Our target is an EthD family reductase from a Dehalococcoidia bacterium, possibly just one domain: MSRQRFIYQLTIQCSPQMEAEFNKWYDEVHIPLVMRGGMLKAISRYKVTDAIETNVSKYLTVCEFEDRAAFEKWLASDILAEAKADREKTMGGKDVVWTSRAFYEPMARFGV

Our starting binder is this nanobody: QVQLVESGGGLVQVGGSLRLSCVVSGSIFSNYEIGWYRQAPGKRREMVADIVLLGHTLYAGSVKGRFTISRDNAKKTSYLQMNNVKPEDTGVYYCRLETQRSYWGQGTQVTVSS

Backbone model:
Amino acid sequence: MSRQRFIYQLTIQCSPQMEAEFNKWYDEVHIPLVMRGGMLKAISRYKVTDAIETNVSKYLTVCEFEDRAAFEKWLASDILAEAKADREKTMGGKDVVWTSRAFYEPMARFGV
Amino acid sequence: QVQLVESGGGLVQVGGSLRLSCVVSGSIFSNYEIGWYRQAPGKRREMVADIVLLGHTLYAGSVKGRFTISRDNAKKTSYLQMNNVKPEDTGVYYCRLETQRSYWGQGTQVTVSS
Repeated sequence: MSRQRFIYQLTIQCSPQMEAEFNKWYDEVHIPLVMRGGMLKAISRYKVTDAIETNVSKYLTVCEFEDRAAFEKWLASDILAEAKADREKTMGGKDVVWTSRAFYEPMARFGV
Repeated sequence: QVQLVESGGGLVQVGGSLRLSCVVSGSIFSNYEIGWYRQAPGKRREMVADIVLLGHTLYAGSVKGRFTISRDNAKKTSYLQMNNVKPEDTGVYYCRLETQRSYWGQGTQVTVSS
């Protein structure tokens, strides 16, 4: 039975013109950088297919950490500093917006 | 109309100290990330220091142990304390407020002389 992890959840919006460049950079450069050091256990990405509500962002990122302590260690890490520096160099001033950010602790898990 | 205004730049001798300030207006300040970036002549703008989520601080390796970032939420102000400055610290220093998008100041020049 899988152990629940601490979640850092982000949504991202970008212009249609930016999608190819953003997704390539995000998958090939940014995510590998932020995953160094083992504090971040997994990242899952999702693209919206159909939205019921208006103002739904195109992309969802779910980052999994062992626990809140691992998340806070990652926030204070040189790994994140390097990743933020690269994001500014590569994507600074481009039409990509992190539209929401939230963190979640485990509550319950139900499965079949 | 979010505005960021940097101040405190100038000429400083190698090994000296300087304190930069960034005053933010027109936005909520307290929960958003605020940071300092610099651009040397002929180089790209690079991160120097950042206060990120939950108040954690990040530093570029080249300034770690020498520079300290802080904030005063009541004054909507961020500070960069620069100690033991080196010639490579010369450049234009910008503050950045990151909400759902980035806002930048106009920059303040720091020049380190020997």

Numbering runs sequentially along each chain, with no antibody scheme. Every structure and binding effect here is computed, not measured.

The site is a helical stretch of the target and the strands beside it. At one end, the target's Phe71, Leu75, Ala76 and Phe103 offer a hydrophobic surface to the binder's CDR2, with Glu72 alongside. Further on, the target's Lys84, Arg87 and Arg101 form a positive cluster facing the binder's Glu33, Asp50 and Glu98, while its Glu88 meets CDR3 and the framework.

## Design 1: position 53

We begin with proline in place of the binder's Leu53, and this variant is predicted to bind much less strongly than the starting design. The leucine rests against the target's Tyr8, Leu75 and Phe103. With proline, no reliable pose emerges. Its short ring may give up too much hydrophobic contact in this setting.

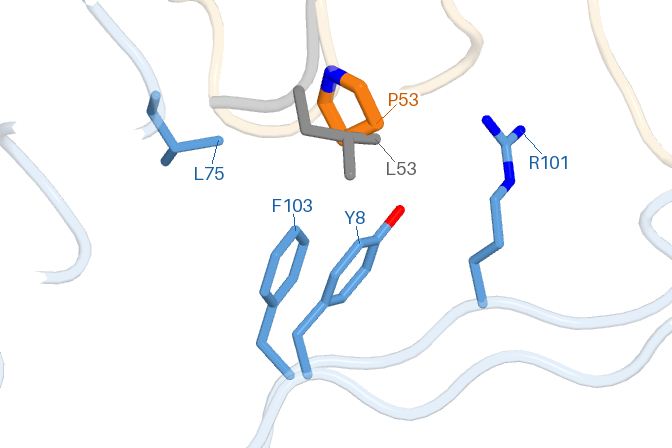
Proline in place of Leu53 near the target's Tyr8, Leu75 and Phe103, with the old side chain gray, the new one orange and target residues blue. These views use one predicted model apiece and draw its polar contacts as dashes; the description keeps to bonds found in a majority of the models.

## Design 2: position 32

Leucine in place of the binder's Tyr32 probably impairs binding, by our prediction. The tyrosine only grazes the target's Arg101, yet the variant cannot be placed with confidence. So slight a contact doesn't explain the loss.

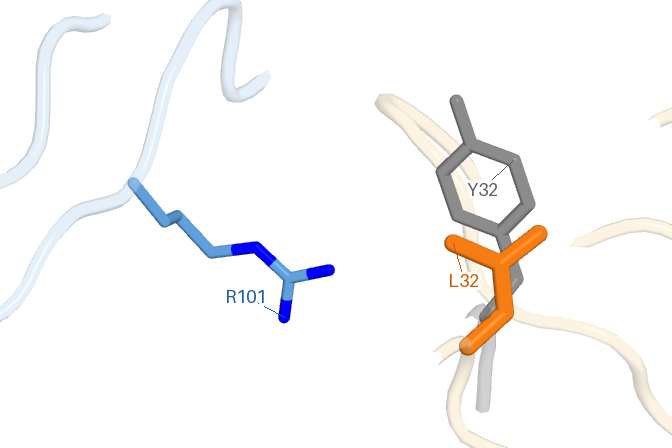
Leucine in place of Tyr32, beside the target's Arg101.

## Design 3: positions 50, 58 and 98

Now the binder gets glutamate in place of Asp50, phenylalanine in place of Leu58 and serine in place of Glu98. Together they hurt predicted binding badly, and the pose becomes uncertain. Both original acids pair with the target's Lys84, Glu98 also with Arg87, and Leu58 lies along the helix. Lost charge or added bulk could be responsible.

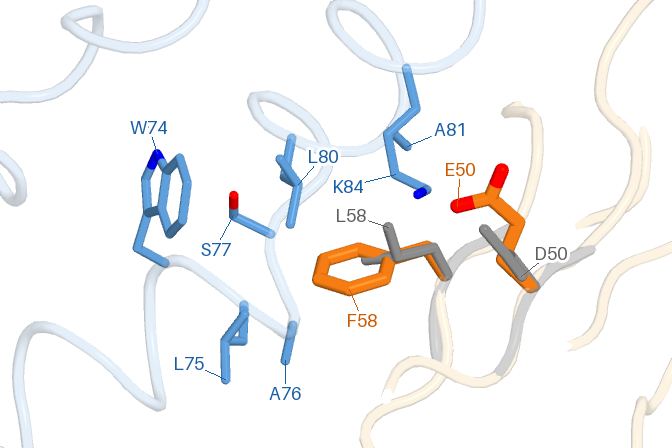
Phenylalanine at 58 and glutamate at 50, laid onto the earlier pose near the target's Leu80, Ala81 and Lys84.

## Design 4: position 56

With arginine in place of the binder's His56, predicted binding is reduced, tentatively. Histidine hydrogen-bonds to the target's Glu72 and lies against Leu75 and Ala76. Arginine could in principle pair with Glu72, but no convincing pose appears. Perhaps this spot prefers a ring to a flexible chain.

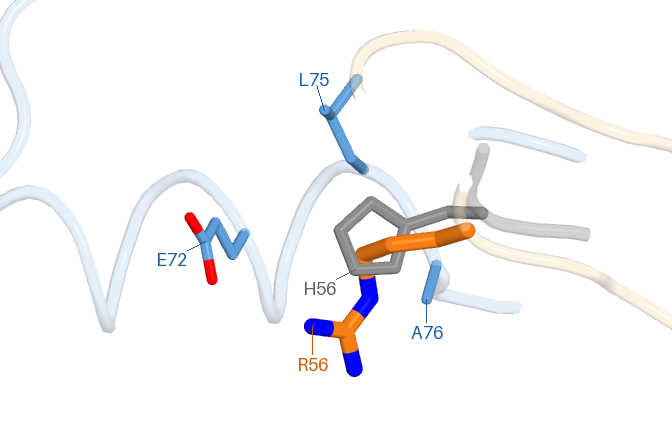
Arginine in place of His56, by the target's Glu72, Leu75 and Ala76.

## Design 5: positions 50, 54 and 98

Should we give the binder tyrosine in place of Asp50, methionine in place of Leu54 and tyrosine in place of Glu98, recognition is expected to deteriorate sharply. There is no dependable pose to inspect. Removing two partners of the target's Lys84 is a plausible cause, though we also disturb the leucine covering its Phe71, Leu75 and Phe103.

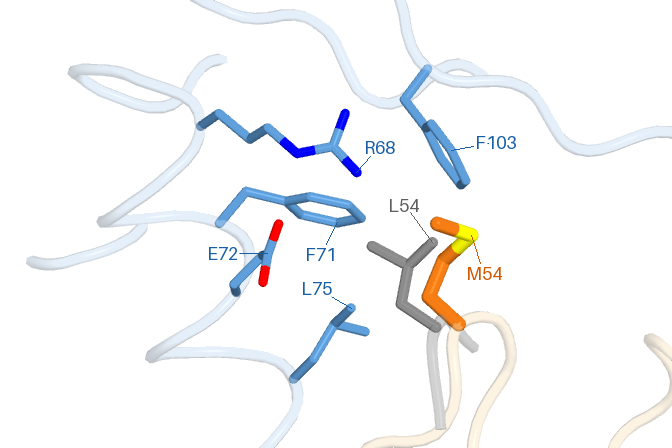
Methionine in place of Leu54, laid onto the earlier pose near the target's Phe71, Leu75 and Phe103.

## Design 6: positions 52, 56 and 58

Next come tyrosine in place of the binder's Val52, glutamine in place of His56 and phenylalanine in place of Leu58. This variant is predicted to bind far less strongly, with no settled pose. All three original residues sit against the target's helical stretch, so two new aromatic rings may crowd it, but we cannot separate the effects.

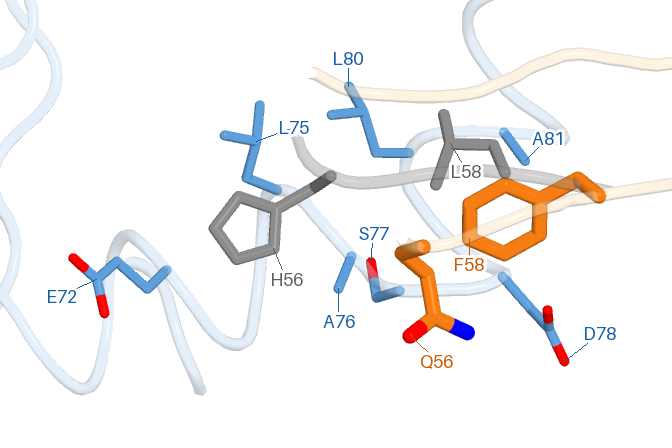
Phenylalanine at 58 and glutamine at 56, near the target's Glu72, Ala76 and Leu80.

## Design 7: position 33

Tyrosine in place of the binder's Glu33 is expected to impair binding severely. The glutamate forms salt bridges with the target's Lys84 and Arg101. A bulky, neutral ring can form neither, which probably explains why the variant finds no clear pose.

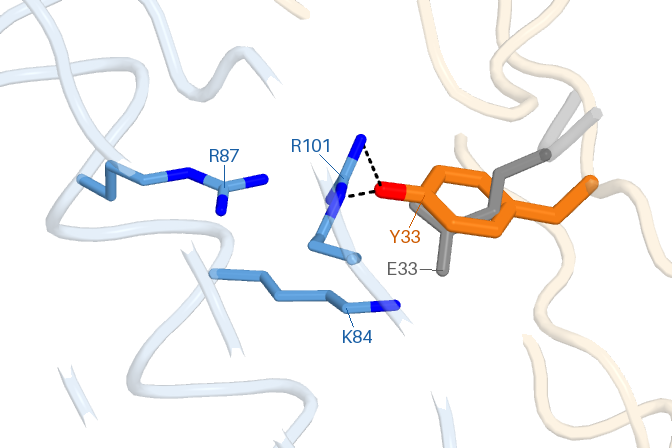
Tyrosine in place of Glu33, facing the target's Lys84, Arg87 and Arg101.

## Design 8: position 99

Alanine in place of the binder's Thr99 helps predicted binding greatly, and this becomes the best design so far. Both side chains merely brush the target's Arg101, and the binder's Arg44 now sits near the like-charged target Lys89. The contacts don't account for the gain; conceivably, CDR3 settles more easily without a branched side chain here.

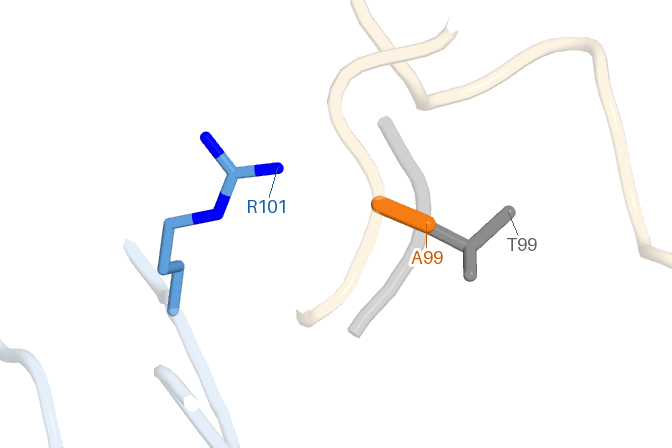
Alanine in place of Thr99, beside the target's Arg101.

## Design 9: position 53

With Ala99 retained, we return to proline in place of the binder's Leu53. Predicted binding is again greatly reduced. Leucine still meets the target's Tyr8, Leu75 and Phe103, and the proline variant still lacks a trustworthy pose.

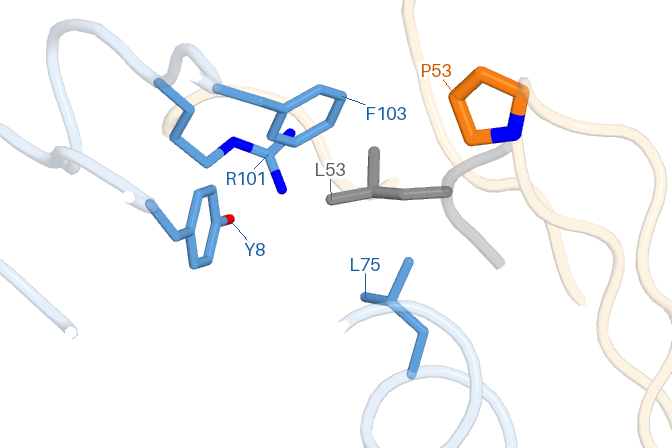
Proline in place of Leu53, laid onto the earlier pose near the target's Tyr8, Leu75 and Phe103.

## Design 10: positions 52, 96 and 102

Should the binder receive asparagine in place of Val52, serine in place of Arg96 and glutamate in place of Ser102, predicted recognition deteriorates steeply, leaving the pose unresolved. Valine touches the target's Leu75, while Arg96 and Ser102 both engage its Glu88. We may be paying for polarity against a leucine, or for offering Glu88 an acid as its partners disappear.

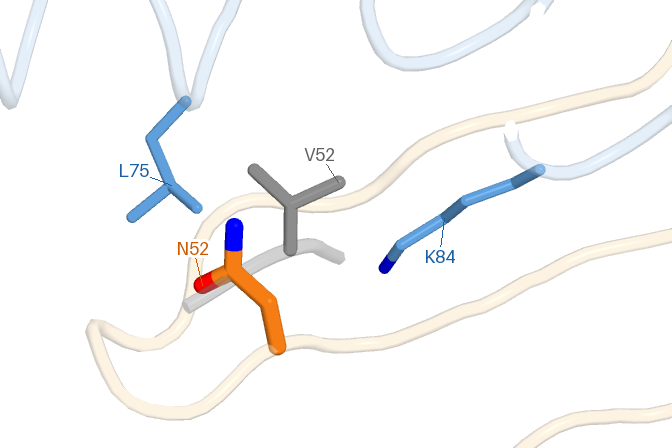
Asparagine in place of Val52, near the target's Leu75 and Lys84.

## Design 11: position 102

With aspartate in place of the binder's Ser102, the variant is predicted to bind about as strongly as the best design so far. The serine's hydrogen bond to the target's Glu88 goes, as do the binder's Gln100 contacts. Meanwhile, the binder's Tyr37 and Arg45 take up Glu88, which may compensate. We keep serine.

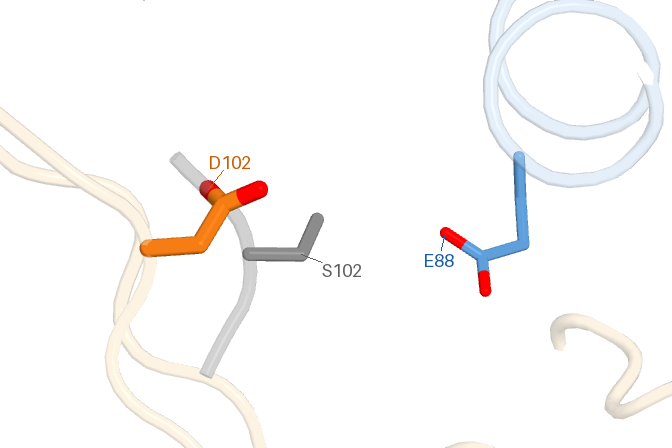
Aspartate in place of Ser102, near the target's Glu88.

## Design 12: positions 52, 99 and 102

Isoleucine in place of the binder's Val52, proline in place of Ala99 and aspartate in place of Ser102 are together expected to impair binding heavily. Isoleucine only skims the target's Leu75, where valine sits snugly, and the binder's His56 loses its hydrogen bond to the target's Glu72. Proline makes only glancing contacts. Since Asp102 alone is neutral, suspicion falls on the other two, or on the combination.

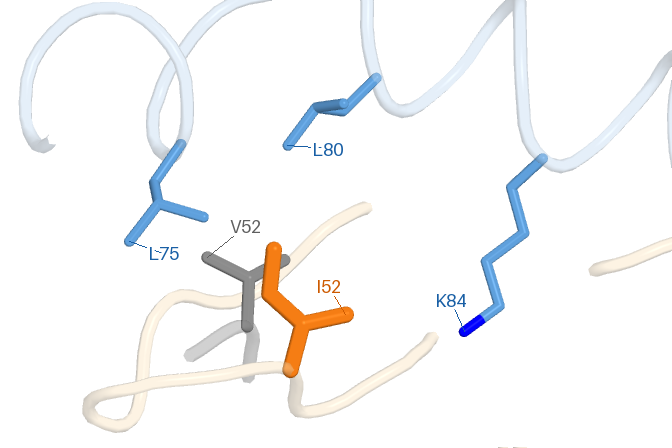
Isoleucine in place of Val52, near the target's Leu75, Leu80 and Lys84.

## Design 13: positions 32, 53 and 56

Here the binder has glutamine in place of Tyr32, proline in place of Leu53 and tyrosine in place of His56. The combination helps predicted binding and becomes the best design so far. Tyr56 keeps the hydrogen bond to the target's Glu72 and adds contact with Leu75. Pro53 touches only the target's Phe103, and Gln32 makes no lasting contact.

Notice that proline alone fails twice, so its effect seems to depend on its companions. Perhaps tyrosine covers the part of Leu75 that proline leaves, but no single replacement can claim the credit.

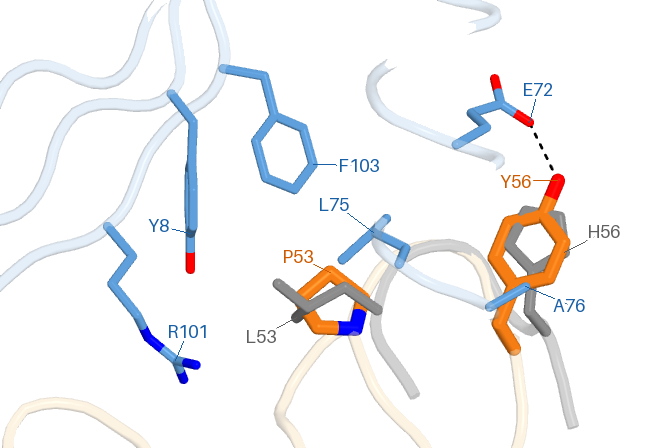
Tyrosine at 56 and proline at 53, near the target's Glu72, Leu75 and Phe103.

## Design 14: positions 54, 56 and 59

After isoleucine in place of the binder's Leu54, aspartate in place of Tyr56 and phenylalanine in place of Tyr59, predicted binding is much reduced, with no credible pose. Aspartate is a natural suspect, since it removes a ring and would put negative charge beside the target's Glu72. Isoleucine could also disturb packing on the target's Leu75 and Phe103, whereas Tyr59 hardly reaches its Ala81.

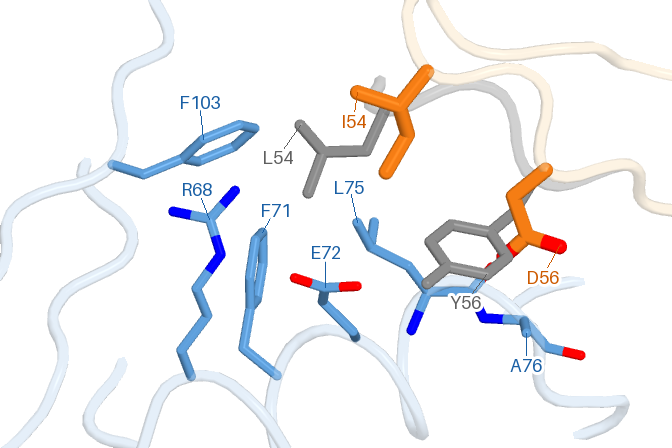
Isoleucine at 54 and aspartate at 56, laid onto the earlier pose near the target's Glu72, Leu75 and Phe103.

## Design 15: position 53

Should we put arginine in place of the binder's Pro53, recognition is expected to deteriorate greatly. Arginine keeps contact with the target's Phe103 but also presses against its Arg101. Repulsion between the two positive charges is the likely cost.

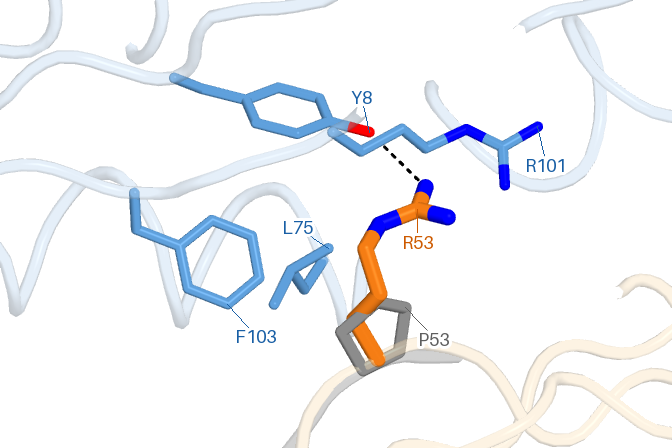
Arginine in place of Pro53, near the target's Arg101 and Phe103.

## Design 16: position 56

The variant with phenylalanine in place of the binder's Tyr56 is predicted to bind less strongly. This is a clean comparison: the ring still lies against the target's Glu72, Leu75 and Ala76, but the hydrogen bond to Glu72 is gone. That suggests the hydroxyl matters.

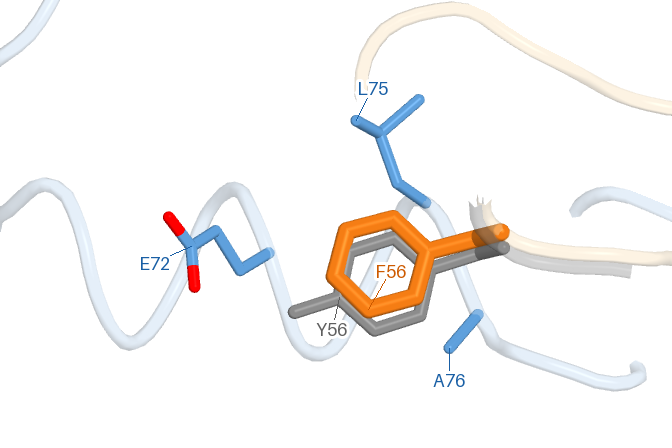
Phenylalanine in place of Tyr56, by the target's Glu72, Leu75 and Ala76.

## Design 17: position 33

Aspartate in place of the binder's Glu33 is expected to improve binding, and we carry it forward. Both salt bridges, to the target's Lys84 and Arg101, survive. The binder's Glu98 also gains a salt bridge to Lys84 and contact with Arg101, and its Trp104 meets the target's Glu88. The shorter acid may let the charged cluster fit more closely.

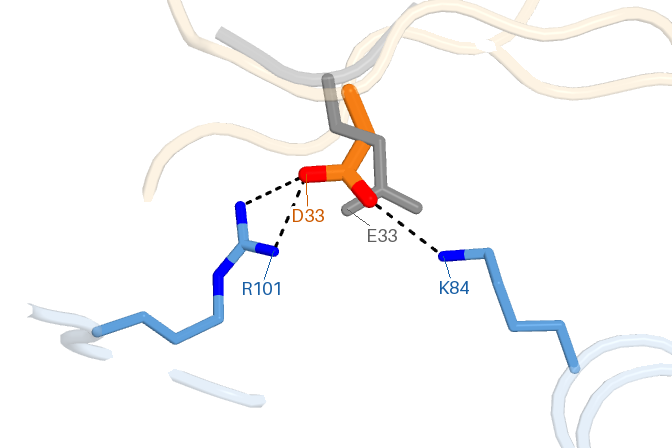
Aspartate in place of Glu33, facing the target's Lys84 and Arg101.

## Design 18: position 58

Valine in place of the binder's Leu58 hurts predicted binding. It still touches the target's Leu80 and Ala81 but no longer Ala76, and the binder's Trp104 loses the target's Glu88. Valine seems too short to span this piece of helix.

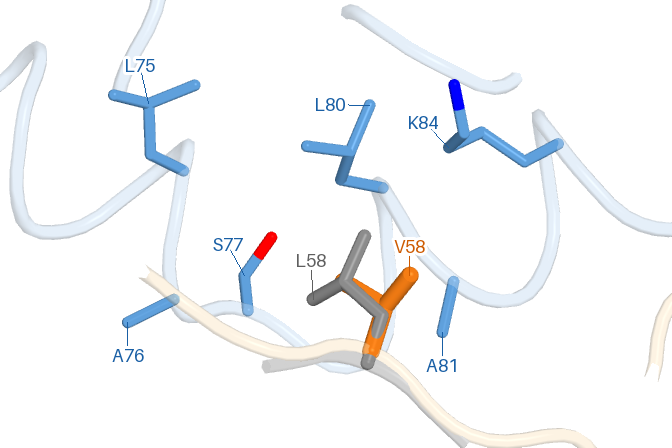
Valine in place of Leu58, near the target's Ala76, Leu80 and Ala81.

## Design 19: position 98

With tryptophan in place of the binder's Glu98, predicted binding is sharply reduced and no firm pose remains. The glutamate pairs with the target's Lys84 and Arg87 and makes a backbone hydrogen bond with its Arg101. Losing the charge probably matters, since the earlier designs with serine or tyrosine here also fare badly.

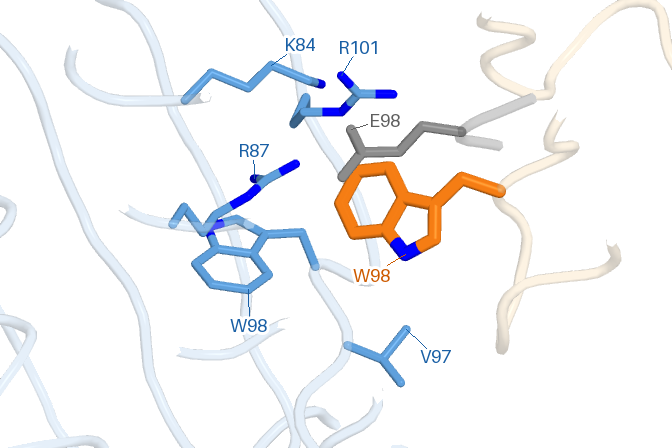
Tryptophan in place of Glu98, near the target's Lys84, Arg87 and Arg101.

## What this target wants

The best overall is Design 17, carrying Gln32, Asp33, Pro53, Tyr56 and Ala99: QVQLVESGGGLVQVGGSLRLSCVVSGSIFSNQDIGWYRQAPGKRREMVADIVPLGYTLYAGSVKGRFTISRDNAKKTSYLQMNNVKPEDTGVYYCRLEAQRSYWGQGTQVTVSS

It is predicted to bind far better than the starting nanobody, with a confidently modelled interface.

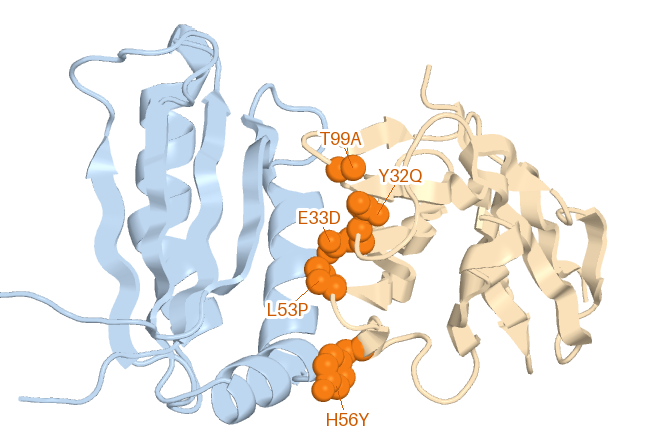
The final complex, with the target pale blue, the binder pale orange and side chains that differ from the start as orange spheres.

The predictions favor acids facing the target's Lys84, Arg87 and Arg101: aspartate at binder position 33, glutamate at 98, and Asp50, though that one is never changed alone. Against the hydrophobic surface, they favor the binder's Val52, Leu54 and Leu58, with the clearest evidence for Leu58. At binder position 56 they favor tyrosine, offering a ring for the target's Leu75 and Ala76 and a hydroxyl for its Glu72. Around the edge, the binder's Tyr37, Arg45 and Trp104 meet the target's Glu88, and its Lys64 pairs with the target's Asp78, though none of these is varied.

Alanine is favored at binder position 99, for reasons the contacts leave open, and proline at 53 only in company with Gln32 and Tyr56. The predictions argue against trading the binder's acids for aromatic rings, shortening its Leu58, dropping its Tyr56 hydroxyl, or bringing positive charge up to the target's Arg101.